The target was a bacterial metal-sulfur cluster biosynthetic enzyme.

Target sequence: MPAHYPSLKDYPRDHTSCPALWDALREVMDPEIPVSVVDMGLIVAISQQDGVVNLKLTFTAMGCPATEFILEDVRERLLREPGVKEVQIEVVWDPIWTKARLSEEGVEIMRSWGISA

Starting minibinder sequence: PVSPAEYYALLDELAEIDPELAAFMRGNMDRLLALAASGKLSPRQREMLSRLMRYQLPRAARFIRRKVRRRREARRRQ

Co-folded model of the target and the binder:
């Protein structure tokens, strides 16, 4: 079935709705690169209701060996936040990750470490 | 804190149960140590390497230990 995927630019980057969760996620880094999952643009959506965090993650490519590590590290980090009782994570491939999702800091780090796709 | 030597030993254990992931993580660590040894890191690169070694390496070590423990427990139940 054809899928219509909204542009990633259309997703709000409103960190004020879950500021503590976004700050927590900035501490979760890729195991290869000193770039947080936030600066890598892996966070598609995050919300919290009644102690349940709903998180949509994406990755730079399917089959990345580090996927399990990142999922576990994200879950563990968020569960340490006050009021978080459960973390539900959905891995999504819509929208597809592109370099446009990198933050300015993410781009600078990637360039400075000589890492390119 | 986890030393590089301790981390490589954990990667050897991981390789027994997930050789592809172990090789991936080993290659990453080899690259990071080579960059550190180059002596030509910018201030920003030094900060990022320090954060990775201080915060991310212990998390990766904990992940490896947990993964190995879970696999060994699963074998005992069989």
């Amino acid at each position: 079935m054809p899928a219509h995927y909204p542009s990633l630019k259309d997703y709000p980057r409103d960190h004020t709705s879950c500021p503590a969760l976004w700050d927590a996620l900035r501490e979760v880094m890729d195991p290869e690169i000193p770039v947080s999952v936030v600066d890598m643009g892996l966070i598609v959506a995050i919300s919290q209701q009644d102690g349940v965090v709903n998180l949509k993650l994406t990755f730079t490519a399917m089959g990345c060996p580090a996927t399990e590590f990142i999922l576990e590290d994200v879950r563990e980090r968020l569960l340490r936040e006050p009021g978080v009782k459960e973390v539900q994570i959905e891995v999504v491939w819509d929208p597809i990750w592109t370099k446009a999702r990198l933050s300015e800091e993410g781009v600078e780090i990637m360039r400075s470490w000589g890492i390119s796709a | 804190p986890v030393s590089p030597a301790e981390y490589y030993a954990l990667l050897d254990e991981l390789a027994e149960i997930d050789p592809e992931l172990a090789a991936f993580m080993r290659g990453n660590m080899d690259r990071l140590l080579a960059l550190a040894a180059s002596g030509k890191l910018s201030p920003r690169q030094r900060e990022m390497l320090s954060r990775l070694m201080r915060y991310q390496l212990p998390r990766a070590a904990r992940f490896i230990r947990r993964k190995v423990r879970r696999r060994r427990e699963a074998r005992r139940r069989q």

All structures and binding effects described here were computed, not measured.

## Trial 1: R59H

Against the starting design, which served as the first template, R59H likely lost on binding. In binder helix 3, R59 had hydrogen-bonded to the backbone of target E27 and rested against D73, despite the nearby positive charges of target R77 and R80. The variant could not be placed reliably, so its contacts were unknown. In this template, arginine's long reach to E27 may have mattered. R59 stayed.

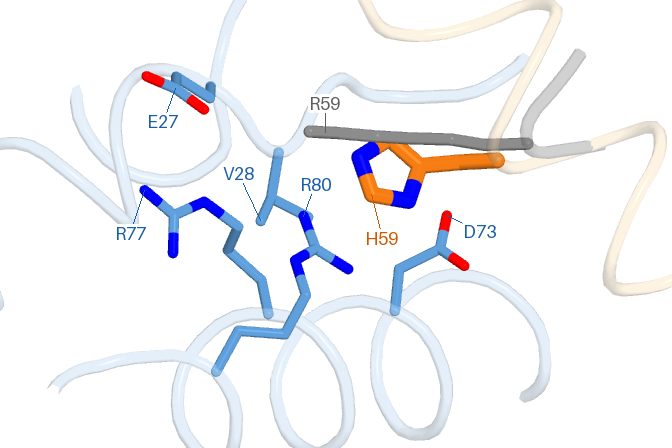
R59H, with the old side chain in gray, the new one in orange, and target E27, V28, D73, R77 and R80 in blue. The close-ups each come from a single predicted structure, whose polar contacts are dashed; the discussion ignores those that don't recur across predictions.

## Trial 2: K67R

As a result of K67R, predicted affinity was neither gained nor lost. Lysine and arginine at this helix 3 position each formed a salt bridge with target E68, suggesting that either positive side chain could serve. The template kept K67.

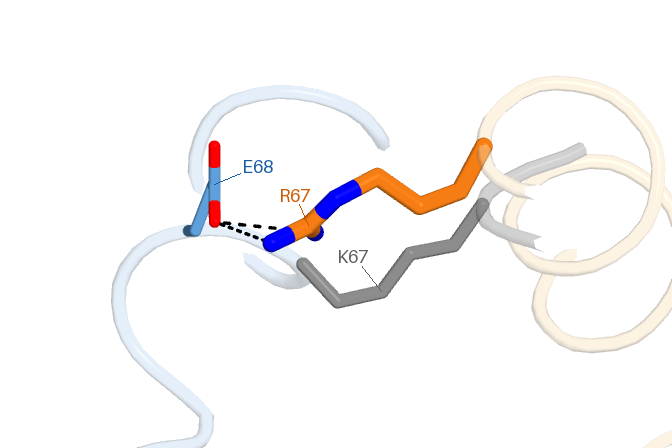
K67R beside target E68.

## Trial 3: R31M

For R31M, the computed binding call was much weaker than the template. R31, in binder helix 2, had hydrogen-bonded to the backbone of E32 in a target loop. Methionine is also long and flexible, but its side chain cannot donate that bond. This may explain the large loss, although the variant gave no trustworthy pose to check. The mutation was dropped.

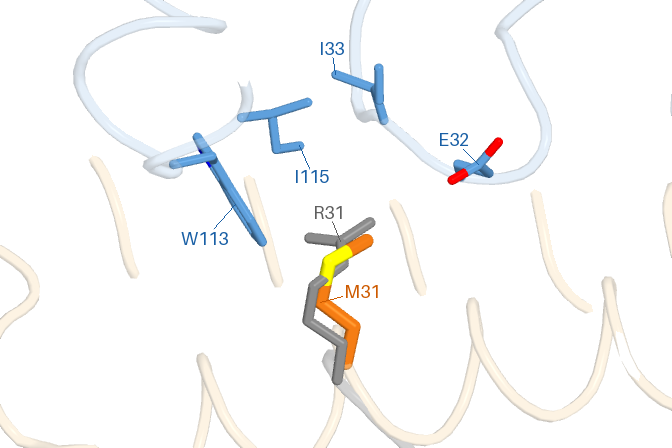
R31M laid onto the template's pose, with target E32, I33, W113 and I115.

## Trial 4: E20M

When E20M was applied, binding was predicted to persist essentially unchanged. E20, in binder helix 2, had only grazed target P65, and methionine found no lasting contact. The position seemed too peripheral for the exchange of a charge for a hydrophobic group to matter. E20 stayed.

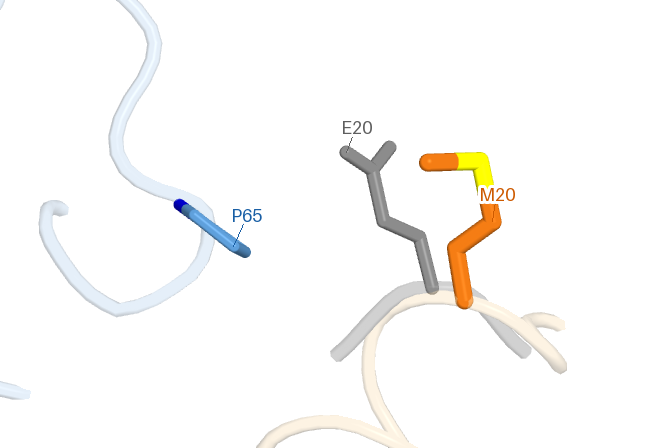
E20M near target P65.

## Trial 5: R62Y

Carrying R62Y, the binder formed a weaker predicted interaction than the template did. R62, in helix 3, had made a salt bridge with target E76 while lying near the like charge of target R80. The variant's placement was uncertain, but neutral tyrosine cannot form that bridge, and losing it probably outweighed any relief from repulsion. R62 was retained.

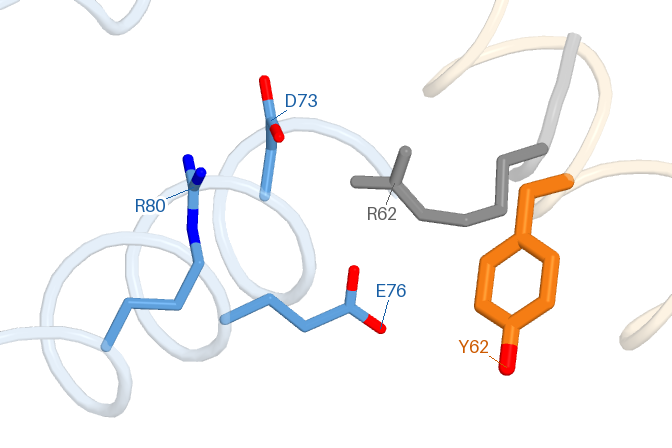
R62Y with target D73, E76 and R80.

## Trial 6: R51Y

Against the template, R51Y likely lost on binding. R51, in binder helix 3, had lain against target M29, and no dependable arrangement emerged with tyrosine. A rigid ring may have fitted less well than a flexible chain, or the positive charge may have been useful near target E27 and E105. The template was unchanged.

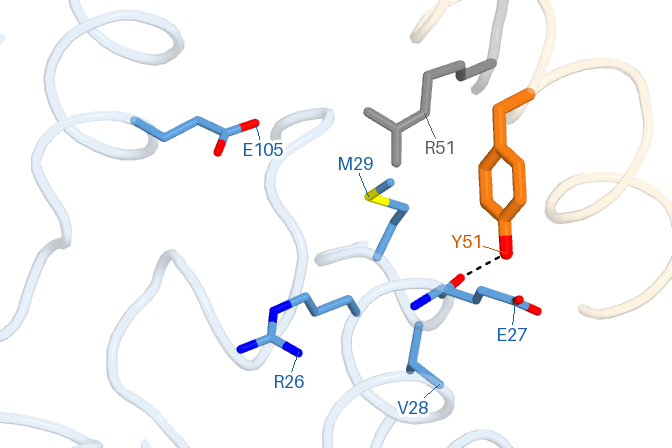
R51Y with target R26, E27, V28, M29 and E105.

## Trial 7: L49H

As a result of L49H, predicted affinity stayed about level. L49, in binder helix 3, had packed against target W113, which histidine only brushed. Elsewhere, binder R31 gained a salt bridge with target E32, and binder Q56 a hydrogen bond to the backbone of target D30. These may have offset the reduced packing. L49 stayed.

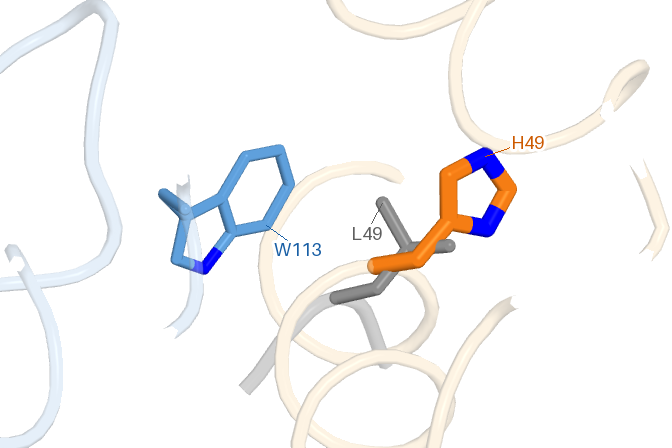
L49H beside target W113.

## Trial 8: R51D

The computed binding call for R51D was weaker than the template. As with tyrosine, the complex was too uncertain to show what replaced the contact between binder R51 and target M29. Aspartate is short and negative, and two such different replacements both losing suggested that the site favored arginine's flexible length, its charge, or both. R51 was kept.

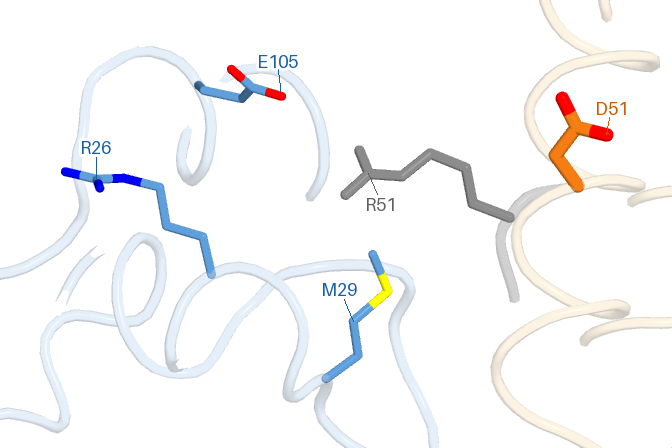
R51D laid onto the template's pose, with target R26, M29 and E105.

## Trial 9: Q56N

When Q56N was applied, binding was predicted to strengthen greatly. Q56, in binder helix 3, had hydrogen-bonded to the backbone of target M29 and touched M29 and F69. Asparagine, one methylene shorter, bonded to the backbone of target D30 instead. Binder L52 gained packing against target I33, and binder R59 settled against target F69 and was no longer close to target R77. Binder R44 lost its salt bridge with target E105.

The shorter amide may have let the helix seat better along the target loop. The D30 bond alone seemed an insufficient explanation, since glutamine had also made one in trial 7 without a net gain. This variant became the template.

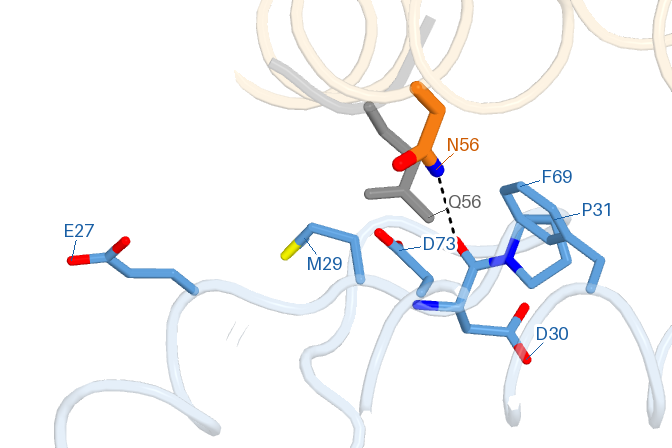
Q56N with target E27, M29, D30, P31, F69 and D73.

## Trial 10: L32K

Carrying L32K, the binder was predicted to hold the target less tightly than the new template did. There, L32 in helix 2 had only skimmed target P31 and E32. Lysine hydrogen-bonded to the P31 backbone, and binder R31 gained a salt bridge with target E32, but binder N28 lost its own bond to the P31 backbone. One backbone bond was thus traded for another, perhaps at the added cost of stripping water from a charged group. L32 stayed.

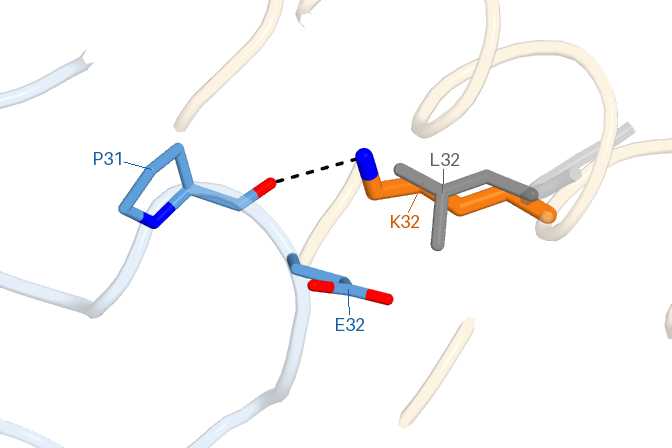
L32K beside target P31 and E32.

## Trial 11: M48Q

Against the template, M48Q likely won on binding. M48, in binder helix 3, had packed against target P34 and I109. Glutamine kept the P34 contact, gave up I109 and hydrogen-bonded to target W113, which also gained packing from binder L41. An amide can accept a bond from tryptophan's ring NH, so a polar side chain of similar length plausibly suited this otherwise hydrophobic patch. M48Q was carried forward.

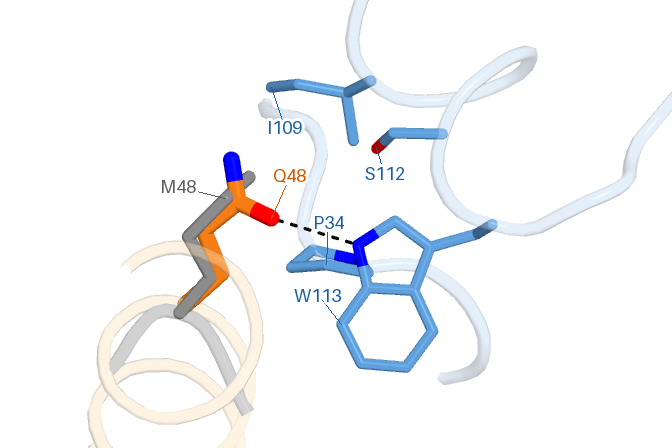
M48Q with target P34, I109, S112 and W113.

## Trial 12: M25F

As a result of M25F, predicted affinity was gained. M25, in binder helix 2, had made no consistent contact with the target, whereas phenylalanine reached target F69. Neighboring binder F24 also came to lie against target P31. The aromatic ring probably filled out the hydrophobic surface facing these two residues. M25F joined the template.

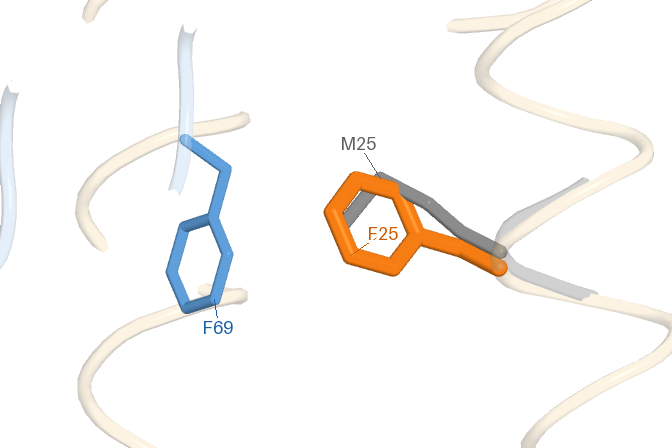
M25F beside target F69.

## Trial 13: R59H

For R59H on the updated template, the computed binding call was unchanged. By then, binder R59 no longer bonded to target E27. It leaned on target F69 and formed a salt bridge with D73, still near the positive R80. Histidine packed against F69 and D73 and hydrogen-bonded to D73, apparently an adequate substitute. The contrast with trial 1 suggested that the cost of a mutation depended on the surrounding interface. R59 stayed.

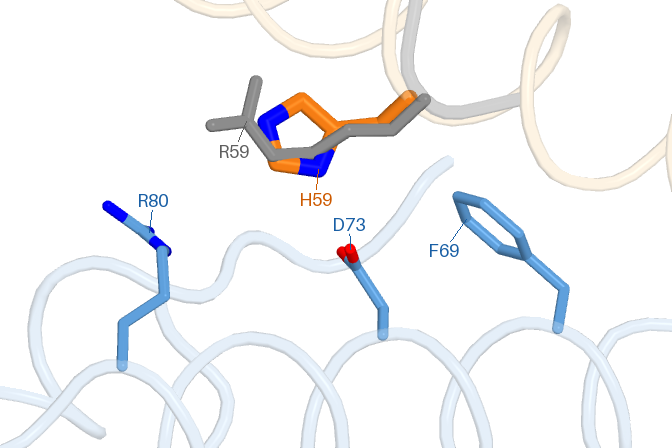
R59H with target F69, D73 and R80.

## Trial 14: R59Q

With R59Q applied, binding was expected to remain about the same. Like histidine, glutamine lay against target F69 and D73 and replaced arginine's salt bridge to D73 with a hydrogen bond. In this template, the position seemed to be served by a side chain that could both pack and donate a bond, charged or not. The mutation was not adopted.

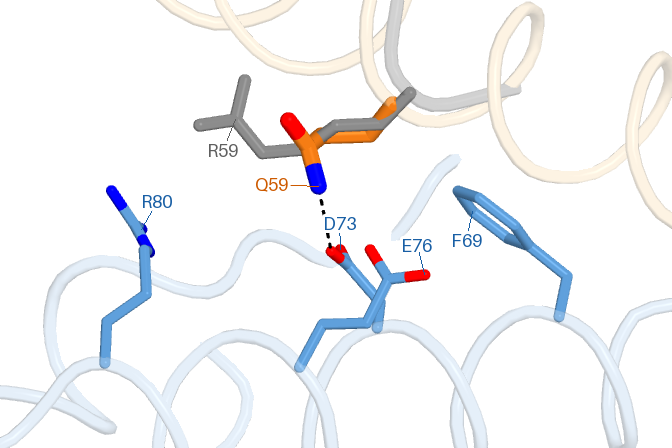
R59Q with target F69, D73, E76 and R80.

## Trial 15: P58T

Carrying P58T, the binder formed a stronger predicted interaction than the template did. Neither residue at this helix 3 position kept in contact with the target. Elsewhere, binder R44 regained its salt bridge with target E105 and binder L52 gained packing against target P31, while binder D18 came near the like charge of target E68. Binder L41 and Y55 lost their packing against target W113 and E27, respectively, and binder N56 lost its bond to the backbone of target D30.

These mixed changes did not clearly explain the gain. Proline lacks the backbone NH needed for helical hydrogen bonding, so replacing it may have steadied the helix that carried most of the interface. P58T entered the template.

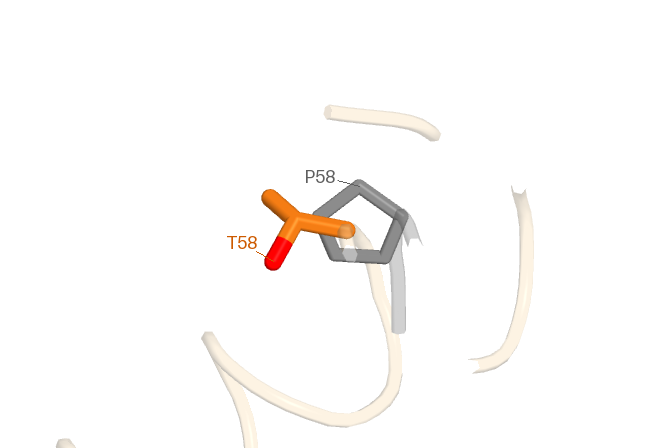
P58T, with no target residue close enough to be drawn.

## Trial 16: L52Y

Against the template, L52Y likely lost on binding. L52, in binder helix 3, had nestled among target M29, P31, E32, I33 and P34. Tyrosine still packed against M29, I33 and P34, and added hydrogen bonds to the target backbone from D30 through I33. Binder E20 reached target P65, binder R59 bridged to target E76, and binder D18 was no longer near target E68.

However, binder Q48 lost its packing against target P34, and binder R44 a salt bridge with target E108. The larger ring may have displaced its neighbors, and its new hydrogen bonds may not have repaid the cost of burying a hydroxyl. L52 stayed.

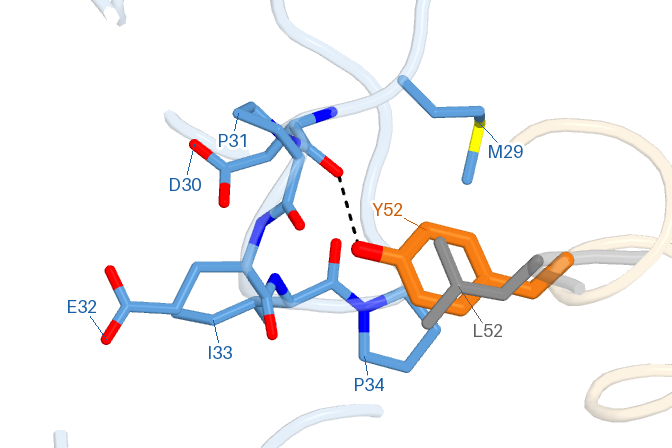
L52Y with the target loop from M29 to P34.

## Trial 17: A60V

As a result of A60V, predicted affinity neither rose nor fell appreciably. Both alanine and valine at this helix 3 position touched target F69. With valine, binder F25 moved from target F69 to P31, and binder F24 lost its contact with P31. The extra bulk seemed to redistribute packing without adding to it. A60 was retained.

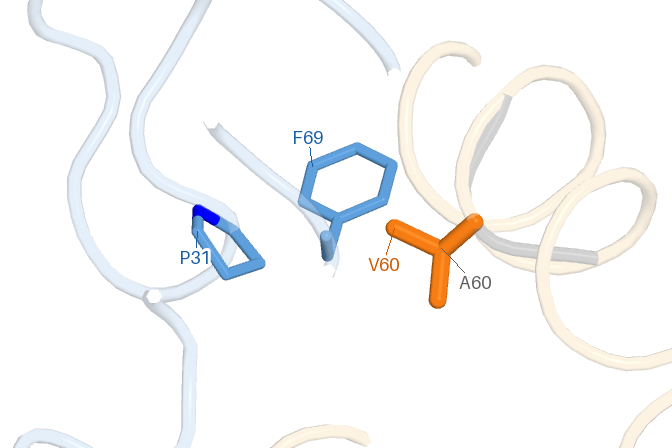
A60V with target P31 and F69.

## Final design

The best design overall carried M25F, M48Q, Q56N and P58T. It was predicted to bind far better than the start, and its interface was modelled with confidence.

Final sequence: PVSPAEYYALLDELAEIDPELAAFFRGNMDRLLALAASGKLSPRQREQLSRLMRYNLTRAARFIRRKVRRRREARRRQ

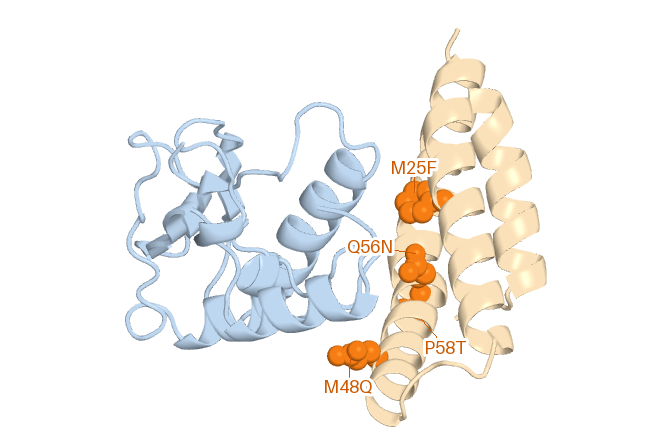
The final complex, with the target in pale blue, the binder in pale orange, and the side chains that differ from the start as orange spheres.

## What the predictions favored

Along the target loop from M29 to P34, the predictions favored compact packing and well-placed hydrogen bonds to the backbone. Binder L52 spanned the loop, N28 and N56 bonded to target P31 in the final model, and binder R31 bonded to target E32. Asparagine in place of glutamine at binder position 56 gave the largest gain, and methionine in place of arginine at 31 the largest loss. Beside target M29, binder position 51 favored arginine over tyrosine or aspartate.

Two aromatic target residues anchored the hydrophobic contacts. F69 was surrounded by binder F25, Y55, R59, A60 and F63, with binder L21 and F24 covering nearby target P65. W113 was met by binder L35, Q45 and L49, and favored a hydrogen-bonding glutamine at binder position 48. Several of these positions were never varied, so their roles rested on modelled contacts alone.

The target's acidic helices were matched by positive side chains: binder R62, R66, K67 and R70 against target E68, E72 and E76, and binder R44 against target E105 and E108. Binder position 62 favored arginine over tyrosine, while 67 accepted lysine or arginine. Position 59 accepted histidine or glutamine in a later template, although histidine had lost in the starting one.

The predictions argued against removing binder R31, R51 or R62, placing lysine at 32 or tyrosine at 52, and leaving proline at 58 within the main binding helix. Added hydrogen bonds did not help in the variants where they came at the expense of existing contacts with the target loop from binder N28 or Q48.